User: I have a 118-residue nanobody designed against a reverse transcriptase RNase H-like domain-containing protein from Araneoidea spiders, possibly just one domain of it.

Target sequence: MKQCDPAKPYIIRTDASNFALRAVLAQGEIPDEYPLEYASRLLTSAEKNYSTTEREALAVVWALQKFRGYIEGSEIIVASDRQPQKWLMS

Starting nanobody: QVKLEESGGGLVQAGGSLRLSCAASGSVSSIGMMGWFRQAPGKEREFVADILISDDSTYYADSVKGRFTIYRDNYKNTVYLQMNSLKPEDTAVYYCNALRSKNNREYWGQGTQVTVSS

Backbone model:
């Protein structure tokens, strides 16, 4: 696990394709954040039938759960498009 | 039932190039994604690049974008990592990785050493 700065929010970038989800956990200043962790998952057959919007939402939910150990109790920024969003985890 | 074997590592001067290969054998039709990670001494393993088998789409760590290219030869079940403009900080053991489509089970190779000298 890479060294984290507890005074800075975590950044989670997600990507959903027709076949897979990808996520990067990072810290720093967007767009120059530095990566801490990477995760990926292939979609199930049912998930391949989701709409683009549904798969993007799935990617965010999955990434939050996947990185829960890092981000619990911290401010997080999710960058699933060009507009960052702020999340709180307890 | 999937075996991954890396090759192509070695010693190269900064600015040079290397091409890594990862040959998959066994139940290869079950593989949905292949990729590369690396681990420098005293550091945690970090992601480098991956490729989806279904459509050849690729994804890169920011630190290697524009310098590294992942591609595959479907005929030989082999994934390549072309590494250009190598830097001393690229020095690491490079591991090939694959995900099985059905259950996302991970498979790993034994690793190949890349050493970049100034």
């Amino acid at each position: 696990m890479k060294q984290c700065d507890p005074a800075k929010p975590y950044i989670i970038r997600t990507d959903a394709s027709n076949f897979a989800l990808r996520a990067v956990l990072a810290q720093g200043e967007i767009p120059d954040e530095y990566p801490l962790e990477y995760a990926s998952r292939l979609l199930t057959s049912a998930e391949k039938n989701y709409s683009t919007t549904e798969r993007e939402a799935l990617a965010v939910v999955w990434a939050l759960q996947k990185f829960r150990g890092y981000i619990e109790g911290s401010e997080i920024i999710v960058a699933s498009d060009r507009q960052p969003q702020k999340w709180l985890m307890s | 039932q999937v075996k991954l074997e890396e090759s192509g590592g070695g010693l190269v001067q900064a600015g040079g190039s290397l091409r890594l290969s990862c040959a998959a054998s066994g139940s290869v039709s079950s593989i949905g994604m292949m990729g590369w990670f690396r681990q420098a001494p005293g550091k945690e393993r970090e992601f480098v690049a991956d490729i989806l088998i279904s459509d050849d789409s690729t994804y890169y760590a920011d630190s290697v974008k524009g310098r590294f290219t992942i591609y595959r030869d479907n005929y030989k079940n082999t994934v390549y990592l072309q590494m250009n403009s190598l830097k001393p900080e690229d020095t690491a053991v490079y591991y090939c990785n694959a995900l099985r489509s059905k259950n996302n089970r991970e498979y790993w190779g034994q690793g190949t050493q890349v050493t970049v000298s100034s």

How does it sit on the target?

Expert: All structures and outcomes here are model predictions, not experimental results. Numbering runs sequentially along each chain, with no antibody scheme.

The nanobody lies across the target's strands and a neighboring loop. In CDR2, D50 forms a salt bridge with target R22 and a hydrogen bond with target Y38. Binder L52 rests on target A20, binder S54 and D55 on target F19, and binder Y59 on target R22 and Y38. The framework's F37 and F47 also meet that tyrosine, while its E44 reaches target M1.

Binder M33 in CDR1 and L99 and N104 in CDR3 gather around target L42, with N104 hydrogen bonding to its backbone.

User: What does L52->V do in CDR2?

Expert: It gives a predicted gain and becomes the baseline. Leucine lies against target A20, whereas valine meets target F19, and binder S57 picks up a backbone hydrogen bond to target R22. The shorter hydrophobic side chain may let the loop settle closer.

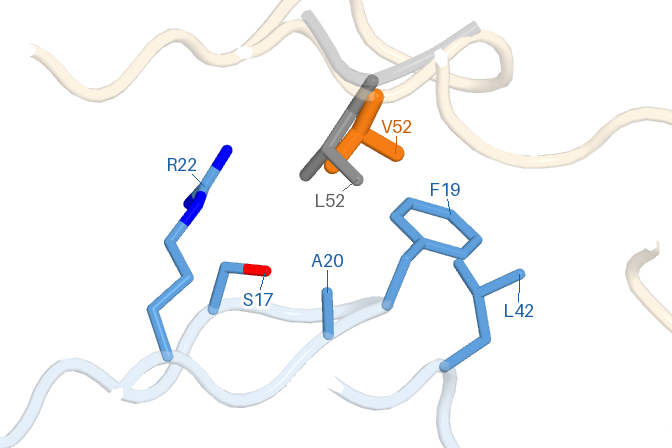
L52->V near target S17, F19, A20, R22 and L42, with the old side chain gray, the new one orange and target residues blue. Here and below, any dashes link polar atoms that lie close in one sampled model; the text follows the consensus of the predictions, so the two can differ.

User: And S57->G, in the same loop?

Expert: The prediction is essentially unchanged, so serine stays. The hydrogen bond to target R22 uses the binder's backbone, which glycine also supplies. Binder M33 gains contact with target L42, to no evident benefit.

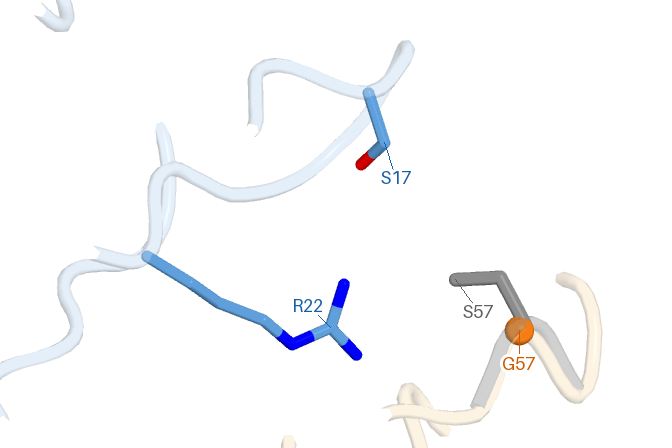
S57->G beside target S17 and R22.

User: What about G32->V in CDR1 together with D50->S?

Expert: The pair brings a large predicted loss, and the nanobody can no longer be placed with confidence. Binder G32 only grazes target L42, but valine adds bulk there, and serine cannot supply D50's salt bridge to target R22. Either replacement could be responsible.

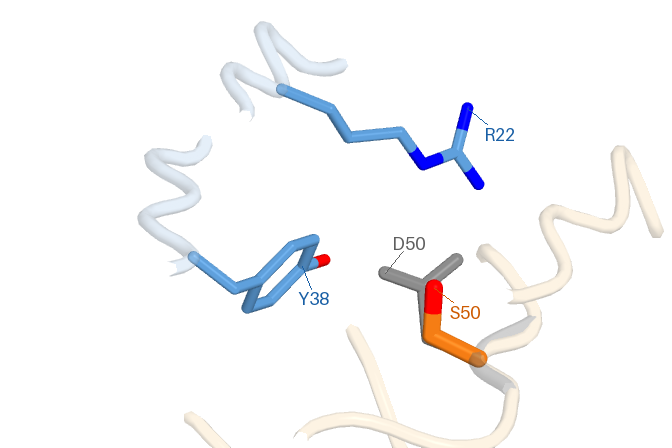
D50->S near target R22 and Y38, with the variant laid onto the earlier design's pose.

User: How does D50->E fare alone?

Expert: It is a large predicted loss, with no reliable binding arrangement. Glutamate keeps the negative charge but is one carbon longer. I infer that engaging target R22 and Y38 together depends on aspartate's particular reach.

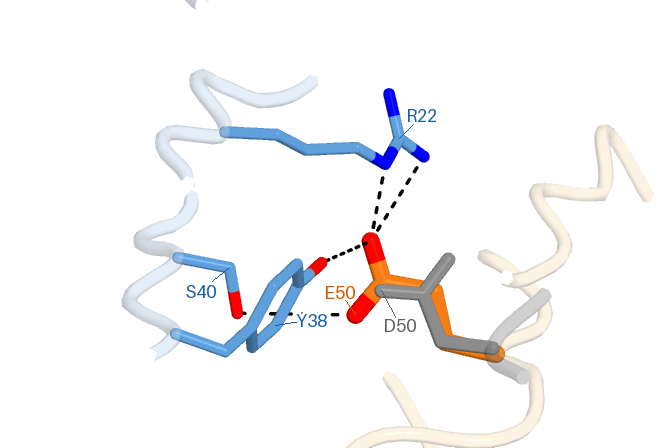
D50->E with target R22, Y38 and S40.

User: What happens with S57->Q?

Expert: The design comes out about level, and the baseline stands. Glutamine keeps the backbone bond to target R22 and adds hydrogen bonds to target S17 and R22. Their benefit may be offset by the cost of stripping water from a flexible polar side chain and holding it still.

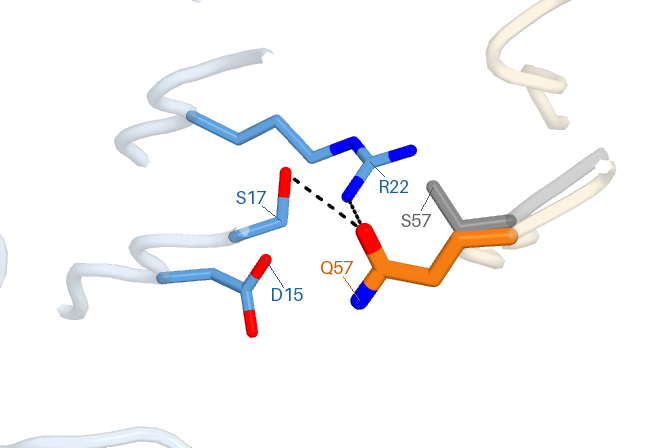
S57->Q among target D15, S17 and R22.

User: And D50->Y?

Expert: A large loss is predicted, and the pose becomes uncertain. Tyrosine can hydrogen bond, but it offers no negative charge to target R22, and its ring is probably too big for aspartate's place beside target Y38.

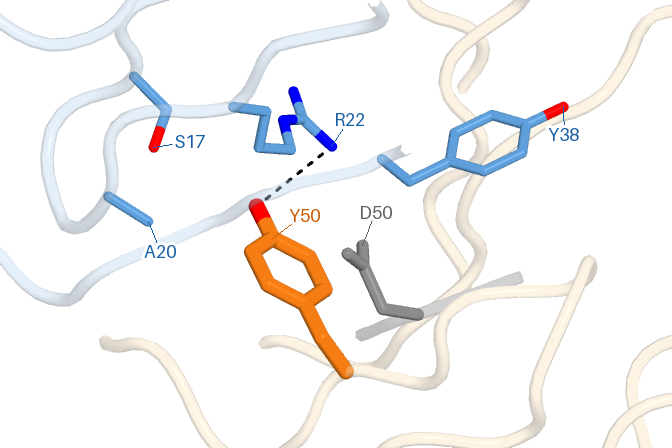
D50->Y with target S17, A20, R22 and Y38.

User: In CDR3, what does S101->P do?

Expert: It causes a large predicted loss. Proline presses against target L42, which serine only brushes, and binder L99 gains contact with target R41. However, binder N104 loses its packing against target L42, and binder Y59 loses contact with target V24. Proline's constrained backbone may reshape CDR3 and shift the wider interface.

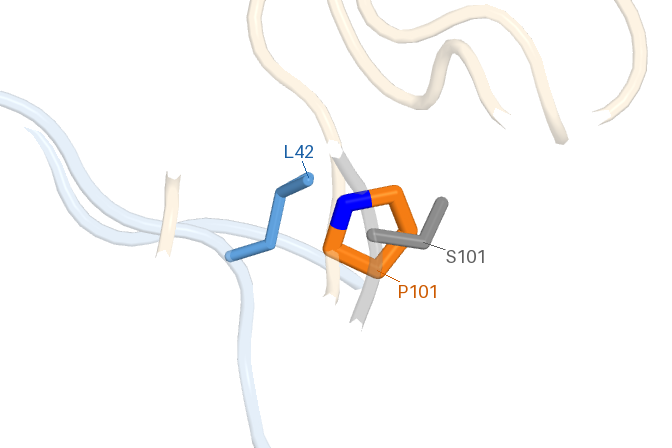
S101->P next to target L42.

User: What about V52->Q?

Expert: The predicted loss is large, with no dependable pose. Valine gives target F19 a compact, nonpolar partner. Glutamine is longer and ends in a polar amide, which probably suits that spot poorly.

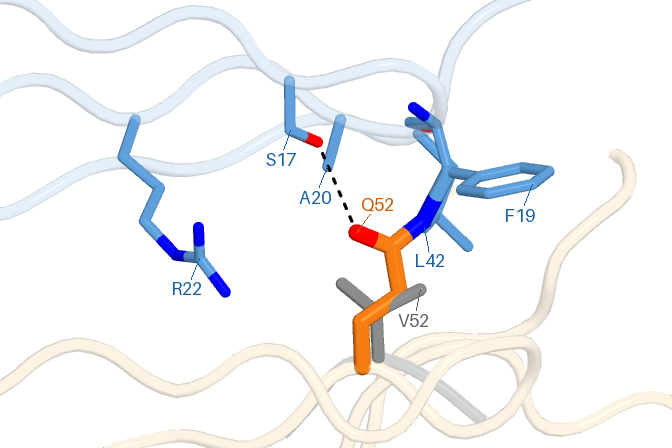
V52->Q near target S17, F19, A20, R22 and L42.

User: And G32->H by itself?

Expert: This design suffers a large predicted loss and cannot be docked confidently. Glycine's faint contact with target L42 does not explain that. CDR1 may need the empty space, or a backbone shape that glycine adopts easily.

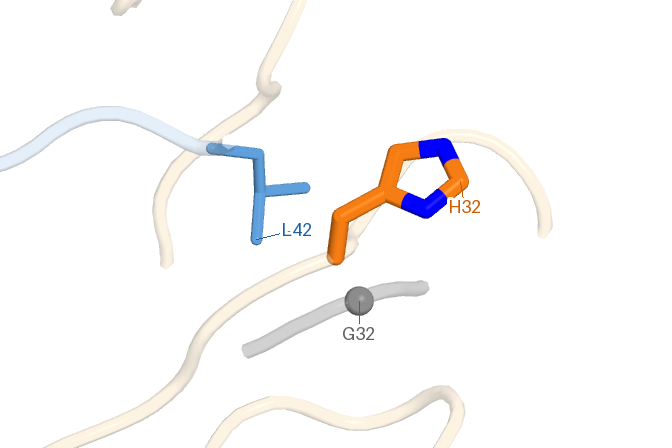
G32->H beside target L42.

User: How does S54->E do in CDR2?

Expert: The result is a predicted gain, and E54 joins V52 in the baseline. Serine and glutamate both rest on target F19, so the contacts do not settle why. The longer side chain may cover more of the ring; no new salt bridge appears.

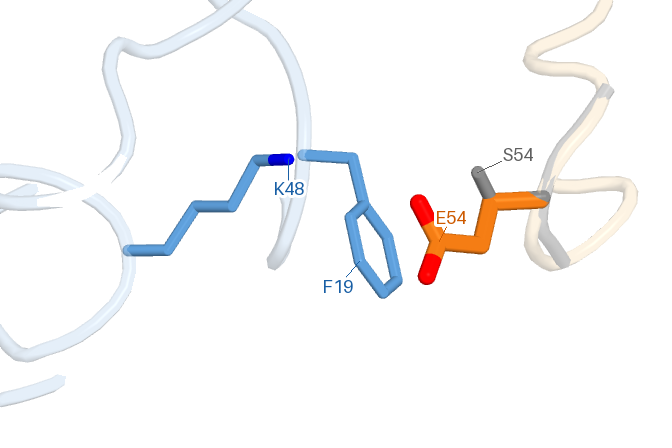
S54->E with target F19 and K48.

User: What if E54->S is combined with S101->A?

Expert: That is a predicted loss. Binder position 54 still meets target F19, and alanine skims target L42 much as serine does. Undoing the previous gain could account for it, and alanine's own effect is not isolated.

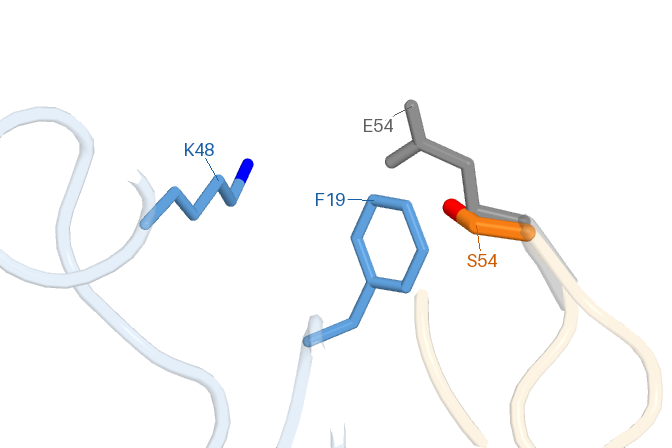
E54->S with target F19 and K48.

User: What about S57->D with S101->E?

Expert: Together they yield a predicted gain, and both enter the baseline. Binder D57 keeps the backbone bond to target R22 and adds a salt bridge to it, though it also sits near the like-charged target D15. Binder E101, like serine, hardly reaches target L42. The salt bridge is a plausible explanation, but neither replacement is tested alone.

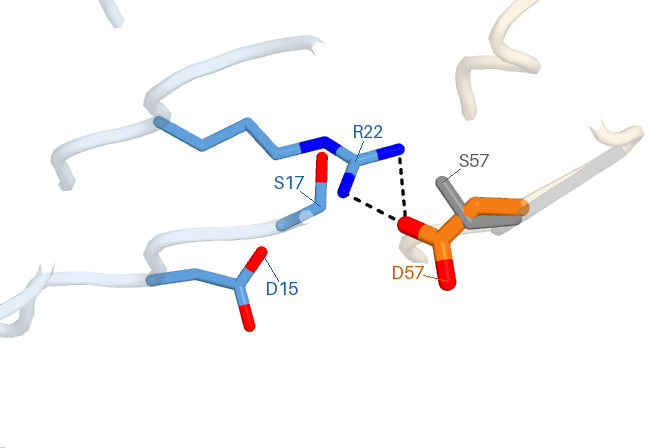
S57->D among target D15, S17 and R22.

User: And D55->W in CDR2?

Expert: Tryptophan produces a large predicted loss. It lies against target F19 as aspartate does, but binder E54 loses that contact. Binder D57 leaves target D15 and meets target S17 and F19, while binder M33 gains target L42. The bulky ring seems to rearrange the loop at a cost that the added contacts do not repay.

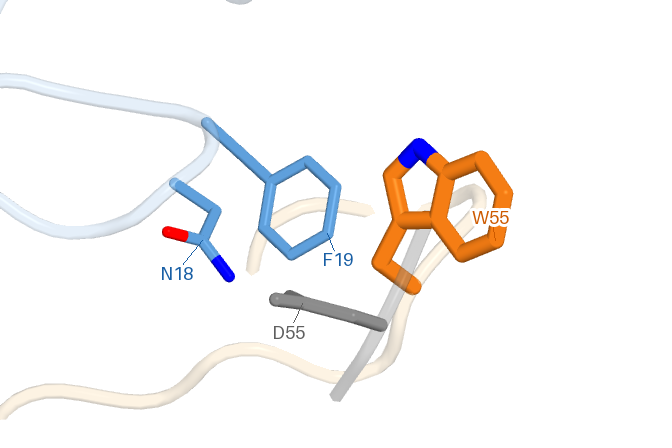
D55->W beside target N18 and F19.

User: What does L99->V do in CDR3?

Expert: It makes no appreciable difference to the prediction, so leucine remains. Leucine touches target S40 and L42, and valine keeps only L42. That suggests the hydrophobic contact is the more useful of the two.

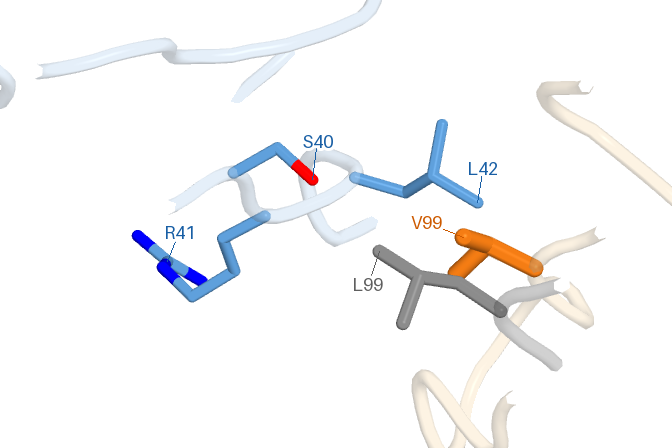
L99->V with target S40, R41 and L42.

User: How about D50->I?

Expert: It leads to a large predicted loss, with the nanobody's placement unresolved. Isoleucine's hydrocarbon side chain can make neither the salt bridge to target R22 nor the hydrogen bond to target Y38, which probably leaves both polar groups poorly satisfied.

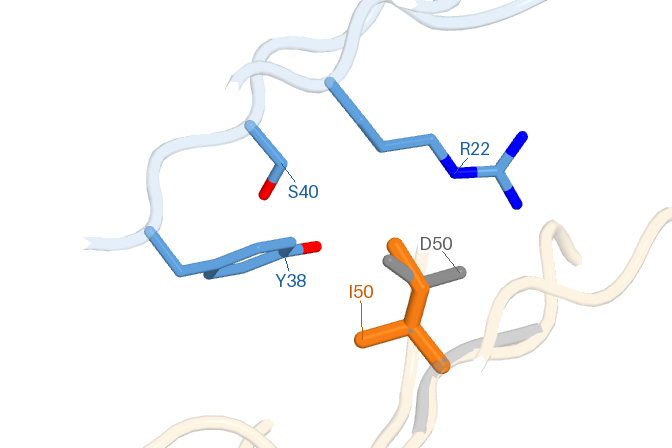
D50->I near target R22, Y38 and S40, with the variant laid onto the earlier design's pose.

User: And N104->W in CDR3?

Expert: The design shows a predicted loss. Tryptophan keeps asparagine's contacts with target R41 and L42, including the hydrogen bond to the leucine's backbone, and also reaches target T44. Binder E101 now rests on target L42, but binder L99 loses target S40. The larger ring may disturb its neighbors' fit, though the contacts give no clear cause.

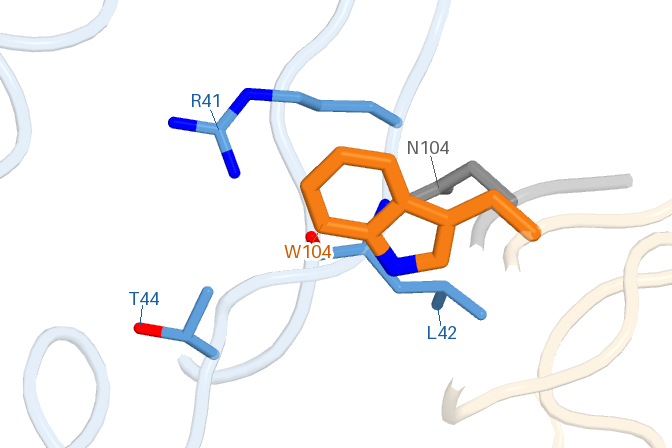
N104->W with target R41, L42 and T44.

User: What happens with V52->M and E101->G?

Expert: A large predicted loss follows. Methionine meets target S17 and A20 instead of F19, recalling leucine's contact with A20. Glycine remains only marginally in touch with target L42 but could loosen CDR3. The result fits a preference for a short side chain at binder position 52, although the two effects cannot be separated.

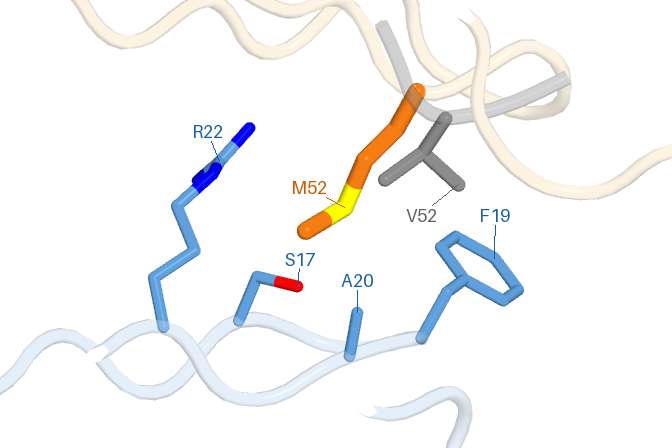
V52->M near target S17, F19, A20 and R22.

User: And E54->Q with T58->S, both in CDR2?

Expert: The prediction holds roughly steady, and neither is kept. Glutamine rests on target F19 as glutamate does, and serine, like threonine, scarcely contacts target R22. Unless the two effects cancel, length seems to matter more than charge at binder position 54.

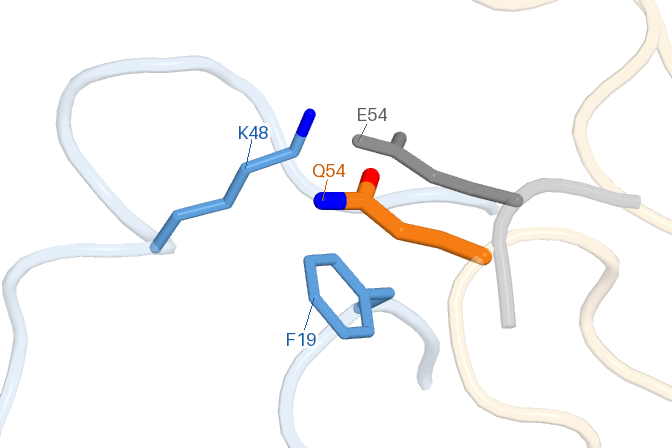
E54->Q with target F19 and K48.

User: What about D50->R with D55->F?

Expert: The combination is a large predicted loss and leaves no trustworthy pose. Arginine puts a positive charge where aspartate pairs with target R22, and phenylalanine adds a ring beside target F19. Other replacements at each position bring large predicted losses on their own, so both may contribute.

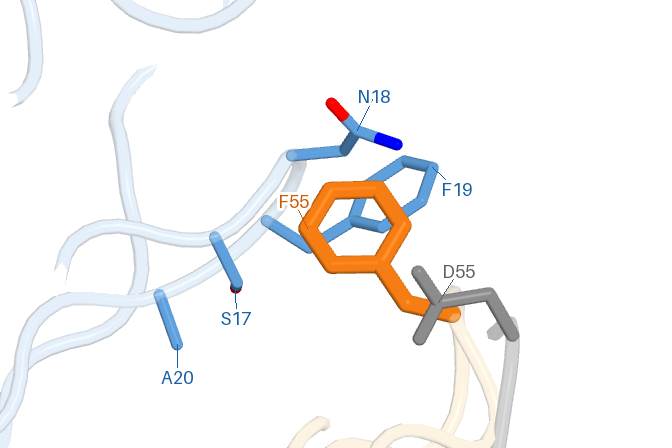
D55->F near target S17, N18, F19 and A20, with the variant laid onto the earlier design's pose.

User: Which design is best overall?

Expert: The baseline carrying L52->V, S54->E, S57->D and S101->E. It shows a large predicted gain over the start, and its interface is modelled with confidence.

Final nanobody: QVKLEESGGGLVQAGGSLRLSCAASGSVSSIGMMGWFRQAPGKEREFVADIVIEDDDTYYADSVKGRFTIYRDNYKNTVYLQMNSLKPEDTAVYYCNALREKNNREYWGQGTQVTVSS

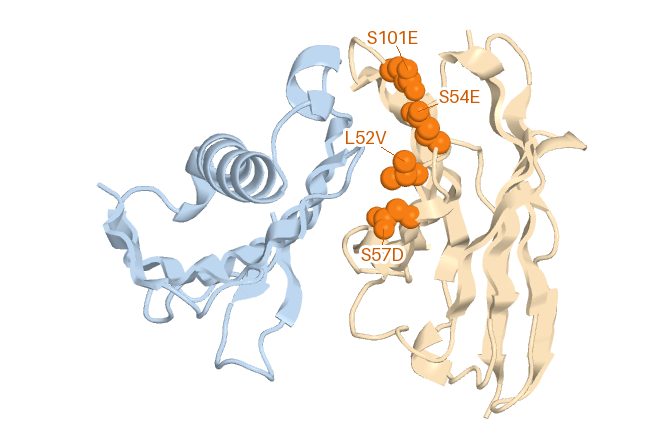
The whole final complex, with the target pale blue, the binder pale orange and the side chains that differ from the start as orange spheres.

User: What does this target want from a binder?

Expert: The predictions favor aspartate at binder position 50, engaging target R22 and Y38. Every design that replaces it loses a reliable pose, even with glutamate. Binder F37, F47 and Y59 surround target Y38 with aromatic rings, though none is varied here. Binder D57 gives target R22 a second acidic partner, but its gain comes jointly with E101, and the position also tolerates serine, glycine and glutamine.

Around target F19, the predictions favor compact, hydrophobic valine at binder position 52, glutamate or probably glutamine at 54, and aspartate over tryptophan at 55. Around target L42, they favor leucine or valine at binder position 99, asparagine over tryptophan at 104, and keeping glycine at 32.

They argue against longer side chains at binder position 52, proline at 101, and bulky rings at 32, 50, 55 and 104. On this surface, extra contacts alone do not ensure stronger predicted binding, and the models favor side chains that fit without displacing their neighbors.